# Substitutions in a nanobody against an LHH domain protein

The surface covered by this nanobody combined helix, strand and loop, with hydrophobic side chains lying beside polar groups available for hydrogen bonding. It belonged to an LHH domain-containing protein from Bacillota. All structures and changes in binding described here were predicted, not measured.

Target sequence: MVYYDPSGYKKKGMDCGGKGDSFGKNDKDEIIEDLGDGTFKIKNWDGYPNGPKPDGPFKILEGEKYDSARKEANKANANIHKQNPSVKGMQIHEVHPVKFGGSPTNITNKIPLTPKEHAKYTTWWNRLLRKIKK

Starting nanobody: EVQLQASGGGLVQPGGSLRLSCAASGISLEKILVSWYRQAPGKQREVVATITEPDSTNYQDSVEGRFTISRDMAKNTVYLQMNSLKPEDTAVYFCNALLFANSLLNYWGQGTQVTVSS

Backbone model:
């Protein structure tokens, strides 16, 4: 599988602001495509870790919707750990993250990762979230 | 049909080395969580080493620095190199593959005996 270079470099270039730059909006349009129904596609995967990439579409869960989904995911992951000693020391990552509307419980949406590898995904998704929110 | 074949056990003196092999057929071990477990007489089976990808490994504290888990993708085989063996390492060793598919699937190999005795 071929991975793209990190898009952070393009972000810095946008910050320099050529003539006529609009506020942040152009940067967001380079990263995501709003589908008009509360969901979006990701256009730029630069810097995404060397591993599975979800297809989308994506949405951002907030408040009780997120809290409920995260609780369900944590419960499912705890059960995986209880029943499978070989995952000790690993973290269960949702390939399509729960924060972005992914299934909290489907095994097809889960992979075991070391904390070091899992942190690469968390960093990438948190960076994306910051860019999208405002 | 999925089969895991564990081999390489034997009798060694303290300080010796052994290499265990877990060869798979019917399933690719690439990017699957593969583990070595051991069960000593009168003890519960415990996980000693796990590999998910070539660089993603985890070890039980008592074997870290002495045991190395590795994978040969061309041979679809996972190895456990055991160095500086101690009598406390005496156990039957089992390999396990845990596949995240539509459900969690566990595959077990038969055990291979490792005995560390002077």
């Amino acid at each position: 599988m071929v991975y793209y270079d990190p898009s952070g470099y393009k972000k810095k270039g946008m910050d320099c602001g050529g003539k006529g730059d609009s506020f942040g909006k152009n940067d967001k349009d380079e990263i995501i495509e709003d589908l008009g129904d509360g969901t979006f596609k990701i256009k730029n995967w630069d810097g995404y870790p060397n591993g599975p990439k979800p297809d989308g579409p994506f949405k951002i869960l907030e408040g009780e919707k997120y809290d409920s989904a995260r609780k369900e995911a944590n419960k499912a992951n705890a059960n995986i750990h209880k029943q499978n000693p070989s995952v000790k020391g690993m973290q269960i990552h949702e390939v399509h993250p729960v924060k972005f509307g992914g299934s909290p419980t489907n095994i097809t949406n889960k992979i075991p990762l070391t904390p070091k590898e899992h942190a690469k995904y968390t960093t990438w998704w948190n960076r994306l979230l910051r860019k999208i929110k405002k | 049909e999925v089969q895991l074949q564990a081999s390489g056990g034997g009798l060694v003196q303290p300080g010796g080395s052994l290499r265990l092999s877990c060869a798979a057929s019917g399933i690719s071990l690439e990017k699957i969580l593969v583990s070595w477990y051991r069960q000593a007489p009168g003890k519960q089976r415990e996980v000693v080493a796990t590999i998910t990808e070539p660089d993603s490994t985890n070890y039980q504290d008592s074997v870290e620095g002495r045991f190395t888990i590795s994978r040969d993708m061309a041979k679809n085989t996972v190895y456990l190199q055991m160095n500086s063996l101690k009598p406390e390492d005496t156990a039957v060793y089992f390999c396990n593959a845990l596949l995240f598919a539509n459900s969690l699937l566990n595959y077990w190999g038969q055990g291979t005996q490792v005995t560390v005795s002077s």

Numbering is sequential along each chain, without an antibody scheme, and residues belong to the binder unless marked as the target's.

Initially, F100 in CDR3 lay against target I80, I92, I107, K110 and P112. Nearby, L33 in CDR1, T50 in CDR2 and framework Y37 gathered around target S86. Each candidate was made from, and compared with, the best design so far, called the baseline.

## T50Q, N58V and S103M

In CDR2, T50 and N58 hydrogen-bonded to the backbones of target S86 and K88, respectively, while S103 in CDR3 grazed target I107. The variant was predicted to be strongly affinity-lowering. It had no reliable bound structure, so loss of those bonds was only a possible cause.

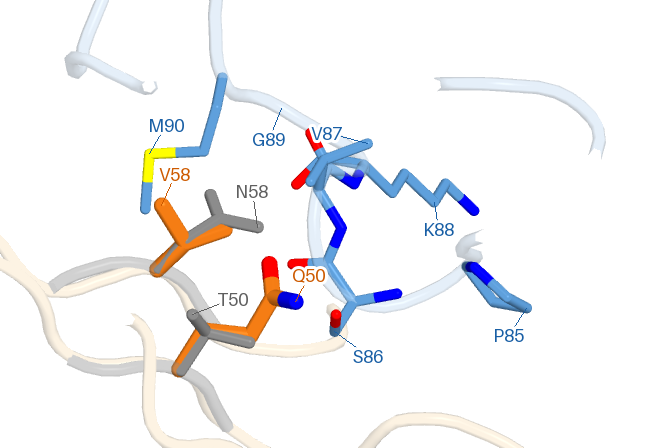
N58V and T50Q overlaid on the baseline pose near target P85 to M90, with old side chains gray, new ones orange and target residues blue. The close-ups each come from a single predicted structure, whose polar contacts are dashed; the discussion ignores those that don't recur across predictions.

## S56G and A101S

S56 in CDR2 lightly touched target T114 and E117, as A101 in CDR3 did target I107 and T108. After these substitutions, the binder was expected to bind tighter, and it became the baseline. G56 skimmed target M90 and T114, while S101 formed a backbone-to-backbone hydrogen bond with target T108. That bond did not use the serine hydroxyl, suggesting a shift in the loop, though neither substitution was tested alone.

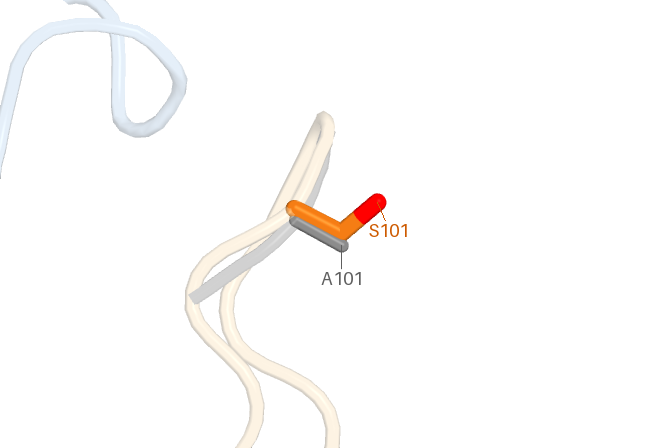
A close view of A101S.

## S35N, L98I and F100W

S35 in CDR1 grazed target S86, L98 in CDR3 met target N84, and F100 lay against target I92, I107, K110 and P112. The takeaway was that predicted binding deteriorated sharply. No dependable pose emerged. Tryptophan may have been too large, but the other substitutions could also have been responsible.

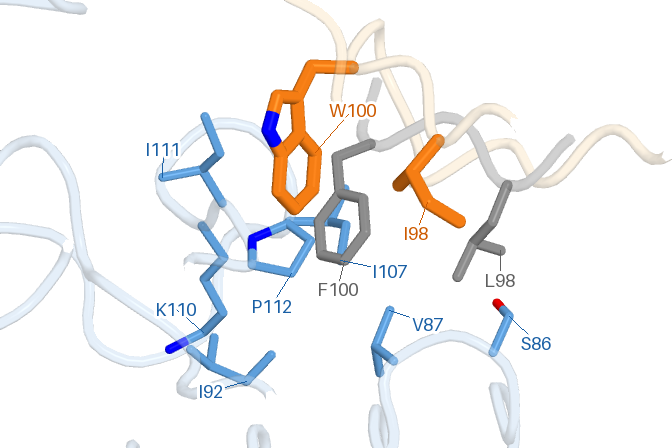
F100W and L98I near target S86, V87, I92, I107 and P112.

## G56M and S101I

G56 skimmed target M90 and T114, and S101 held its backbone bond to target T108. This pair was modelled as strongly affinity-lowering. M56 packed against target T114, but I101 lacked the bond, and P54 lost contact with target E117. The added bulk may have displaced both loops.

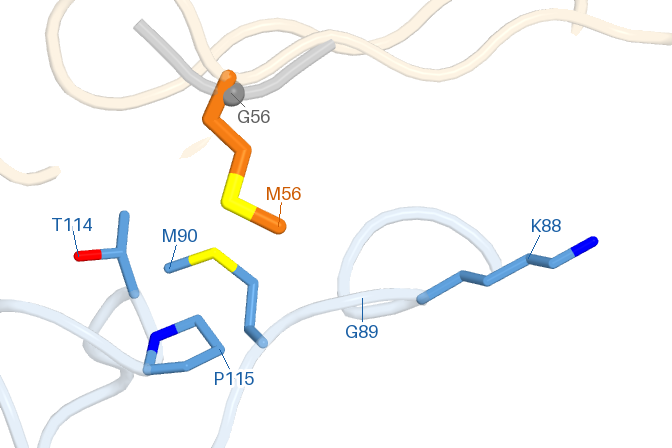
G56M near target M90, T114 and P115, with the baseline overlaid on the new pose.

## L33Y and T50I

L33 rested on target S86, V87 and P112, while T50 bonded to the target S86 backbone and met target M90. After these substitutions, the binder was expected to bind far more loosely. It could not be placed reliably; perhaps tyrosine crowded a space suited to leucine.

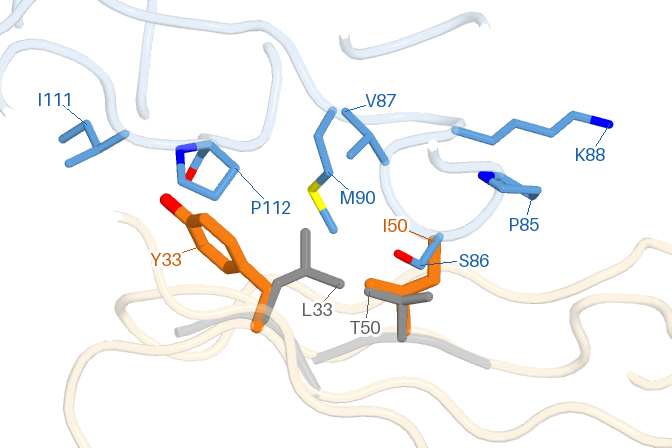
L33Y and T50I overlaid on the baseline pose near target S86, V87, M90 and P112.

## S35Q and T57M

S35 made only marginal contact with target S86, as did T57 in CDR2 with target M90 and T114. The takeaway was a steep fall in predicted binding. No trustworthy pose resulted, and the sparse original contacts did not explain the loss.

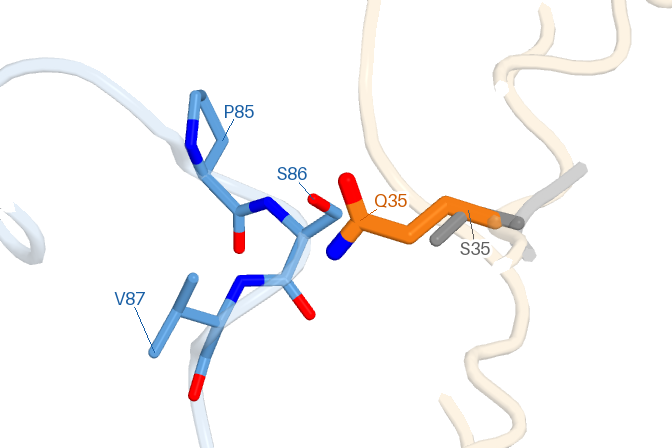
S35Q overlaid on the baseline pose near target P85, S86 and V87.

## L104F

L104 in CDR3 sat against target I80 and I107. Variant L104F was computed to be strongly affinity-lowering. Phenylalanine kept both partners and reached target N84, but N106 lost its hydrogen bond to that residue. The ring may have disturbed the polar edge of this hydrophobic patch.

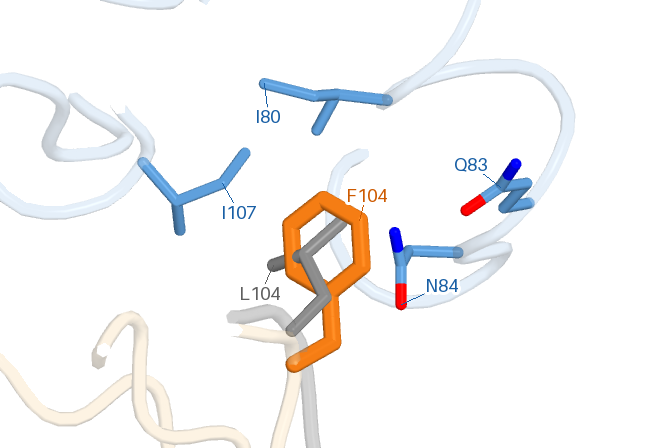
L104F near target I80, Q83, N84 and I107.

## L33G and L104F

L33 covered target S86, V87 and P112, and L104 covered target I80 and I107. With both replaced, the binder was expected to bind much more loosely. No reliable complex emerged. L104F had been damaging alone, so the cost of removing the L33 side chain remained unclear.

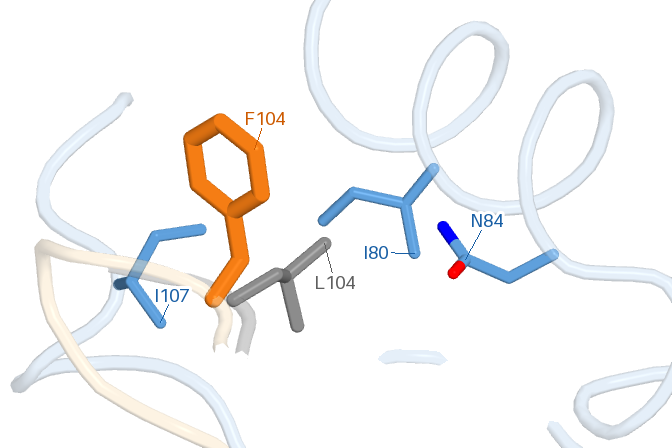
L104F overlaid on the baseline pose near target I80, N84 and I107.

## T50Q, P54R and G56W

Within CDR2, T50 engaged target S86 and M90, P54 met target E117, and G56 skimmed target M90 and T114. The takeaway was that modelled binding deteriorated greatly. Three larger side chains may have overcrowded the loop, though there was no dependable pose to confirm it.

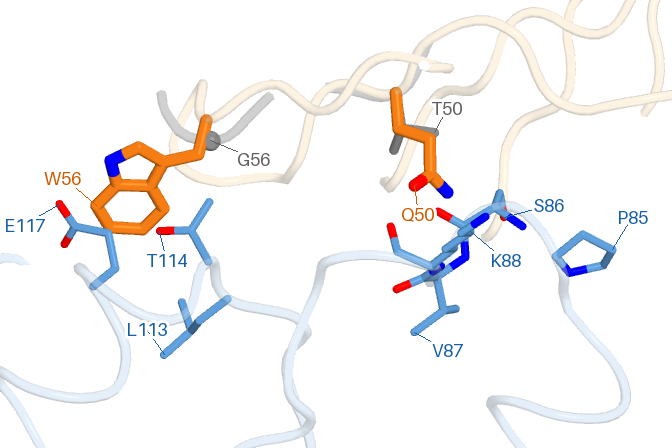
G56W and T50Q overlaid on the baseline pose near target S86, K88, T114 and E117.

## P54L

P54 rested against target E117. Variant P54L was predicted to be affinity-enhancing and became the baseline. Leucine reached target L113 and Y121, while T52 gained packing with target L113 and E117 and a hydrogen bond to the latter. Leucine probably suited these hydrophobic partners, and removing proline may have let the loop settle.

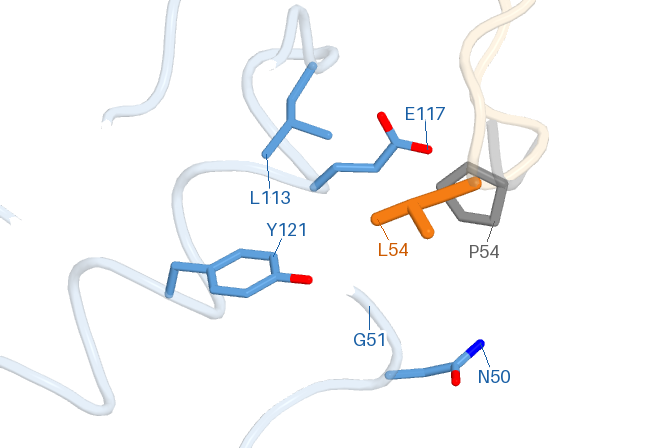
P54L near target G51, L113, E117 and Y121.

## S103G and L104I

S103 grazed target I107, and L104 lay against target I80 and I107. After these substitutions, the binder was expected to bind about as before, and the baseline stayed. Both positions kept their contacts, suggesting that isoleucine could stand in for leucine. S35, Y37 and N96 gained hydrogen bonds to target S86, perhaps offset by the loss of the S101 bond to target T108.

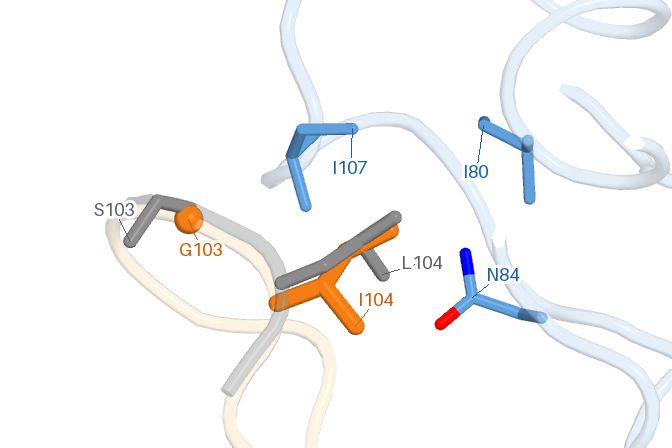
L104I and S103G near target I80, N84 and I107.

## L33G, S35Y and F100D

L33 met target S86 and P112, S35 grazed target S86, and F100 covered target I80, I107, K110 and P112. The takeaway was a large loss of predicted binding. No credible pose remained. Burying a charged aspartate among hydrophobic residues is usually costly, although its share could not be separated here.

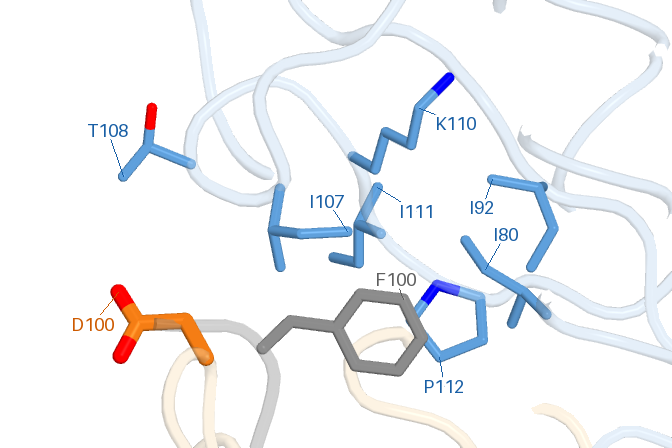
F100D overlaid on the baseline pose near target I80, I92, I107, K110 and P112.

## E53P, D55G and N58R

In CDR2, E53 lay on target I111, D55 grazed target E117, and N58 bonded to the target K88 backbone. The variant was modelled as affinity-enhancing and became the baseline. P53 contacted target I111 and P112, G55 still grazed target E117, and R58 stretched along target K88, G89 and M90. Broader packing or less negative charge near target E117 may have helped, but no substitution was isolated.

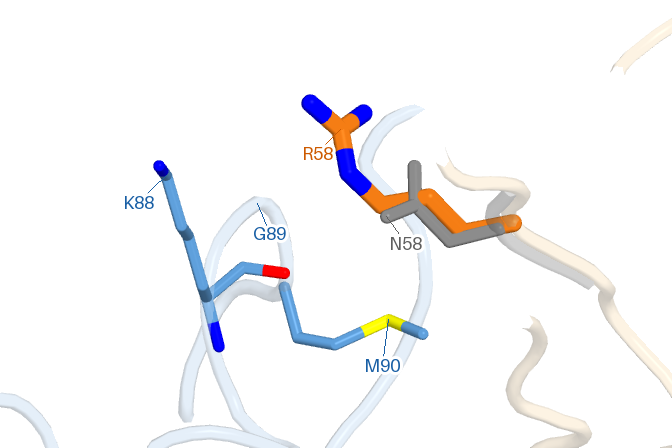
N58R near target K88, G89 and M90.

## L54W

L54 nestled against target G51, I111, L113 and Y121. After L54W, the binder was expected to bind more loosely. Tryptophan kept those partners and added target P52 and H93, so the contacts alone did not explain the decline. Its rigid ring may have fitted less comfortably.

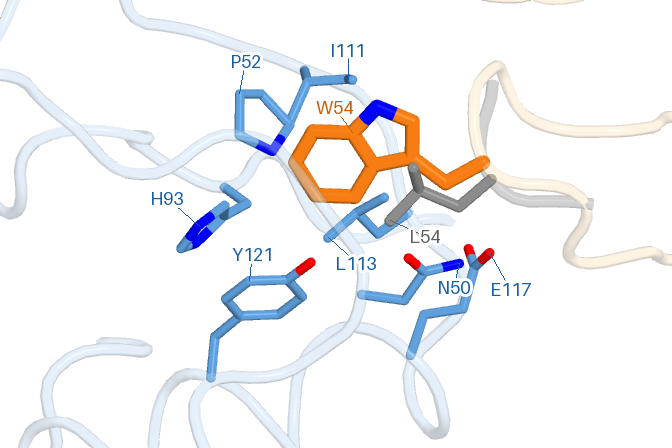
L54W near target P52, H93, I111, L113 and Y121.

## T50G

By now, T50 packed against target M90 without its earlier hydrogen bond. The takeaway for T50G was that predicted binding held roughly steady, leaving the baseline unchanged. Glycine scarcely reached target M90, but L33 picked up that contact, possibly compensating.

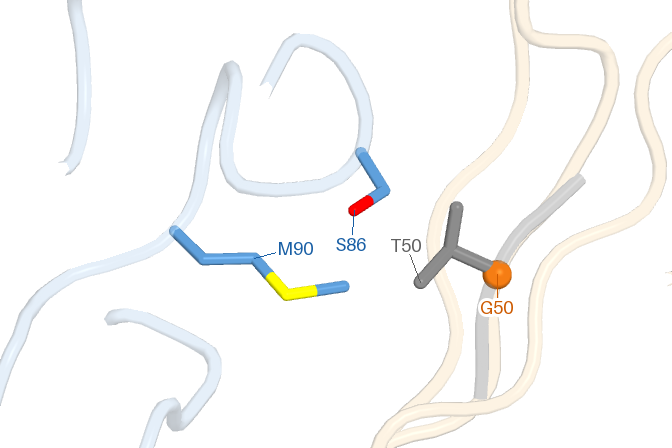
T50G near target S86 and M90.

## R58G, F100P and N106F

R58 lay along target K88 to M90, F100 covered target I80, I92, I107, K110 and P112, and N106 in CDR3 grazed target N84. The variant was computed to be strongly affinity-lowering. F106 packed against target N84, but G58 only skimmed target M90, and P100 retained only target P112. L33 also lost target V87, and P53 lost target P112. This widespread loss of packing was the likely cause.

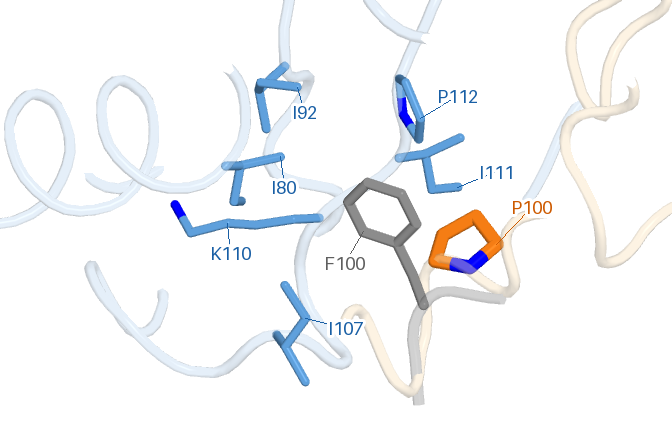
F100P near target I80, I92, I107, K110 and P112.

## The final design

The best design came from the E53P, D55G and N58R candidate, which also carried S56G, A101S and P54L. It was predicted to bind far better than the start, with a confidently modelled interface.

Final sequence: EVQLQASGGGLVQPGGSLRLSCAASGISLEKILVSWYRQAPGKQREVVATITPLGGTRYQDSVEGRFTISRDMAKNTVYLQMNSLKPEDTAVYFCNALLFSNSLLNYWGQGTQVTVSS

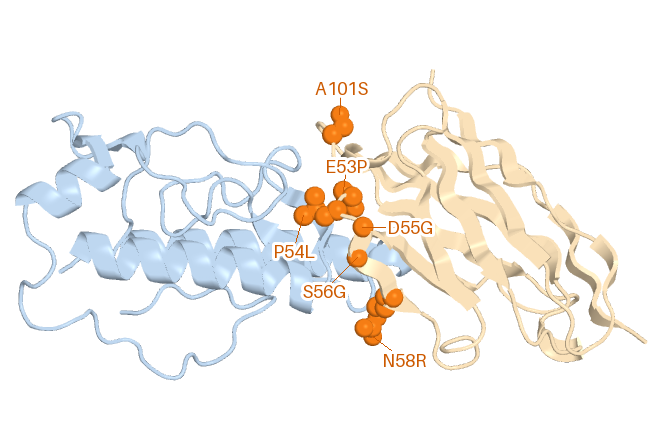
The final complex, with the target pale blue, the binder pale orange and side chains differing from the start as orange spheres.

## What this target wanted

The predictions favored a hydrophobic core of F100 on the patch around target I107 and P112, L33 against target V87, and leucine or isoleucine at 104 beside target I80. Backbone hydrogen bonds flanked it, linking Y37 to target S86 and S101 to target T108.

In CDR2, the clearest preference was leucine at 54, facing target L113 and Y121, over proline or tryptophan. P53, G55, G56 and R58, like S101, were favored only as parts of combinations. T52 and the G56 backbone bonded to target E117, while position 50 could do without a side chain.

The predictions argued against phenylalanine at 104 and, less directly, against combinations that replaced L33 or F100 or enlarged positions 35, 50 or 56. Side chains that fitted their space mattered more than side chains that simply touched more of the target.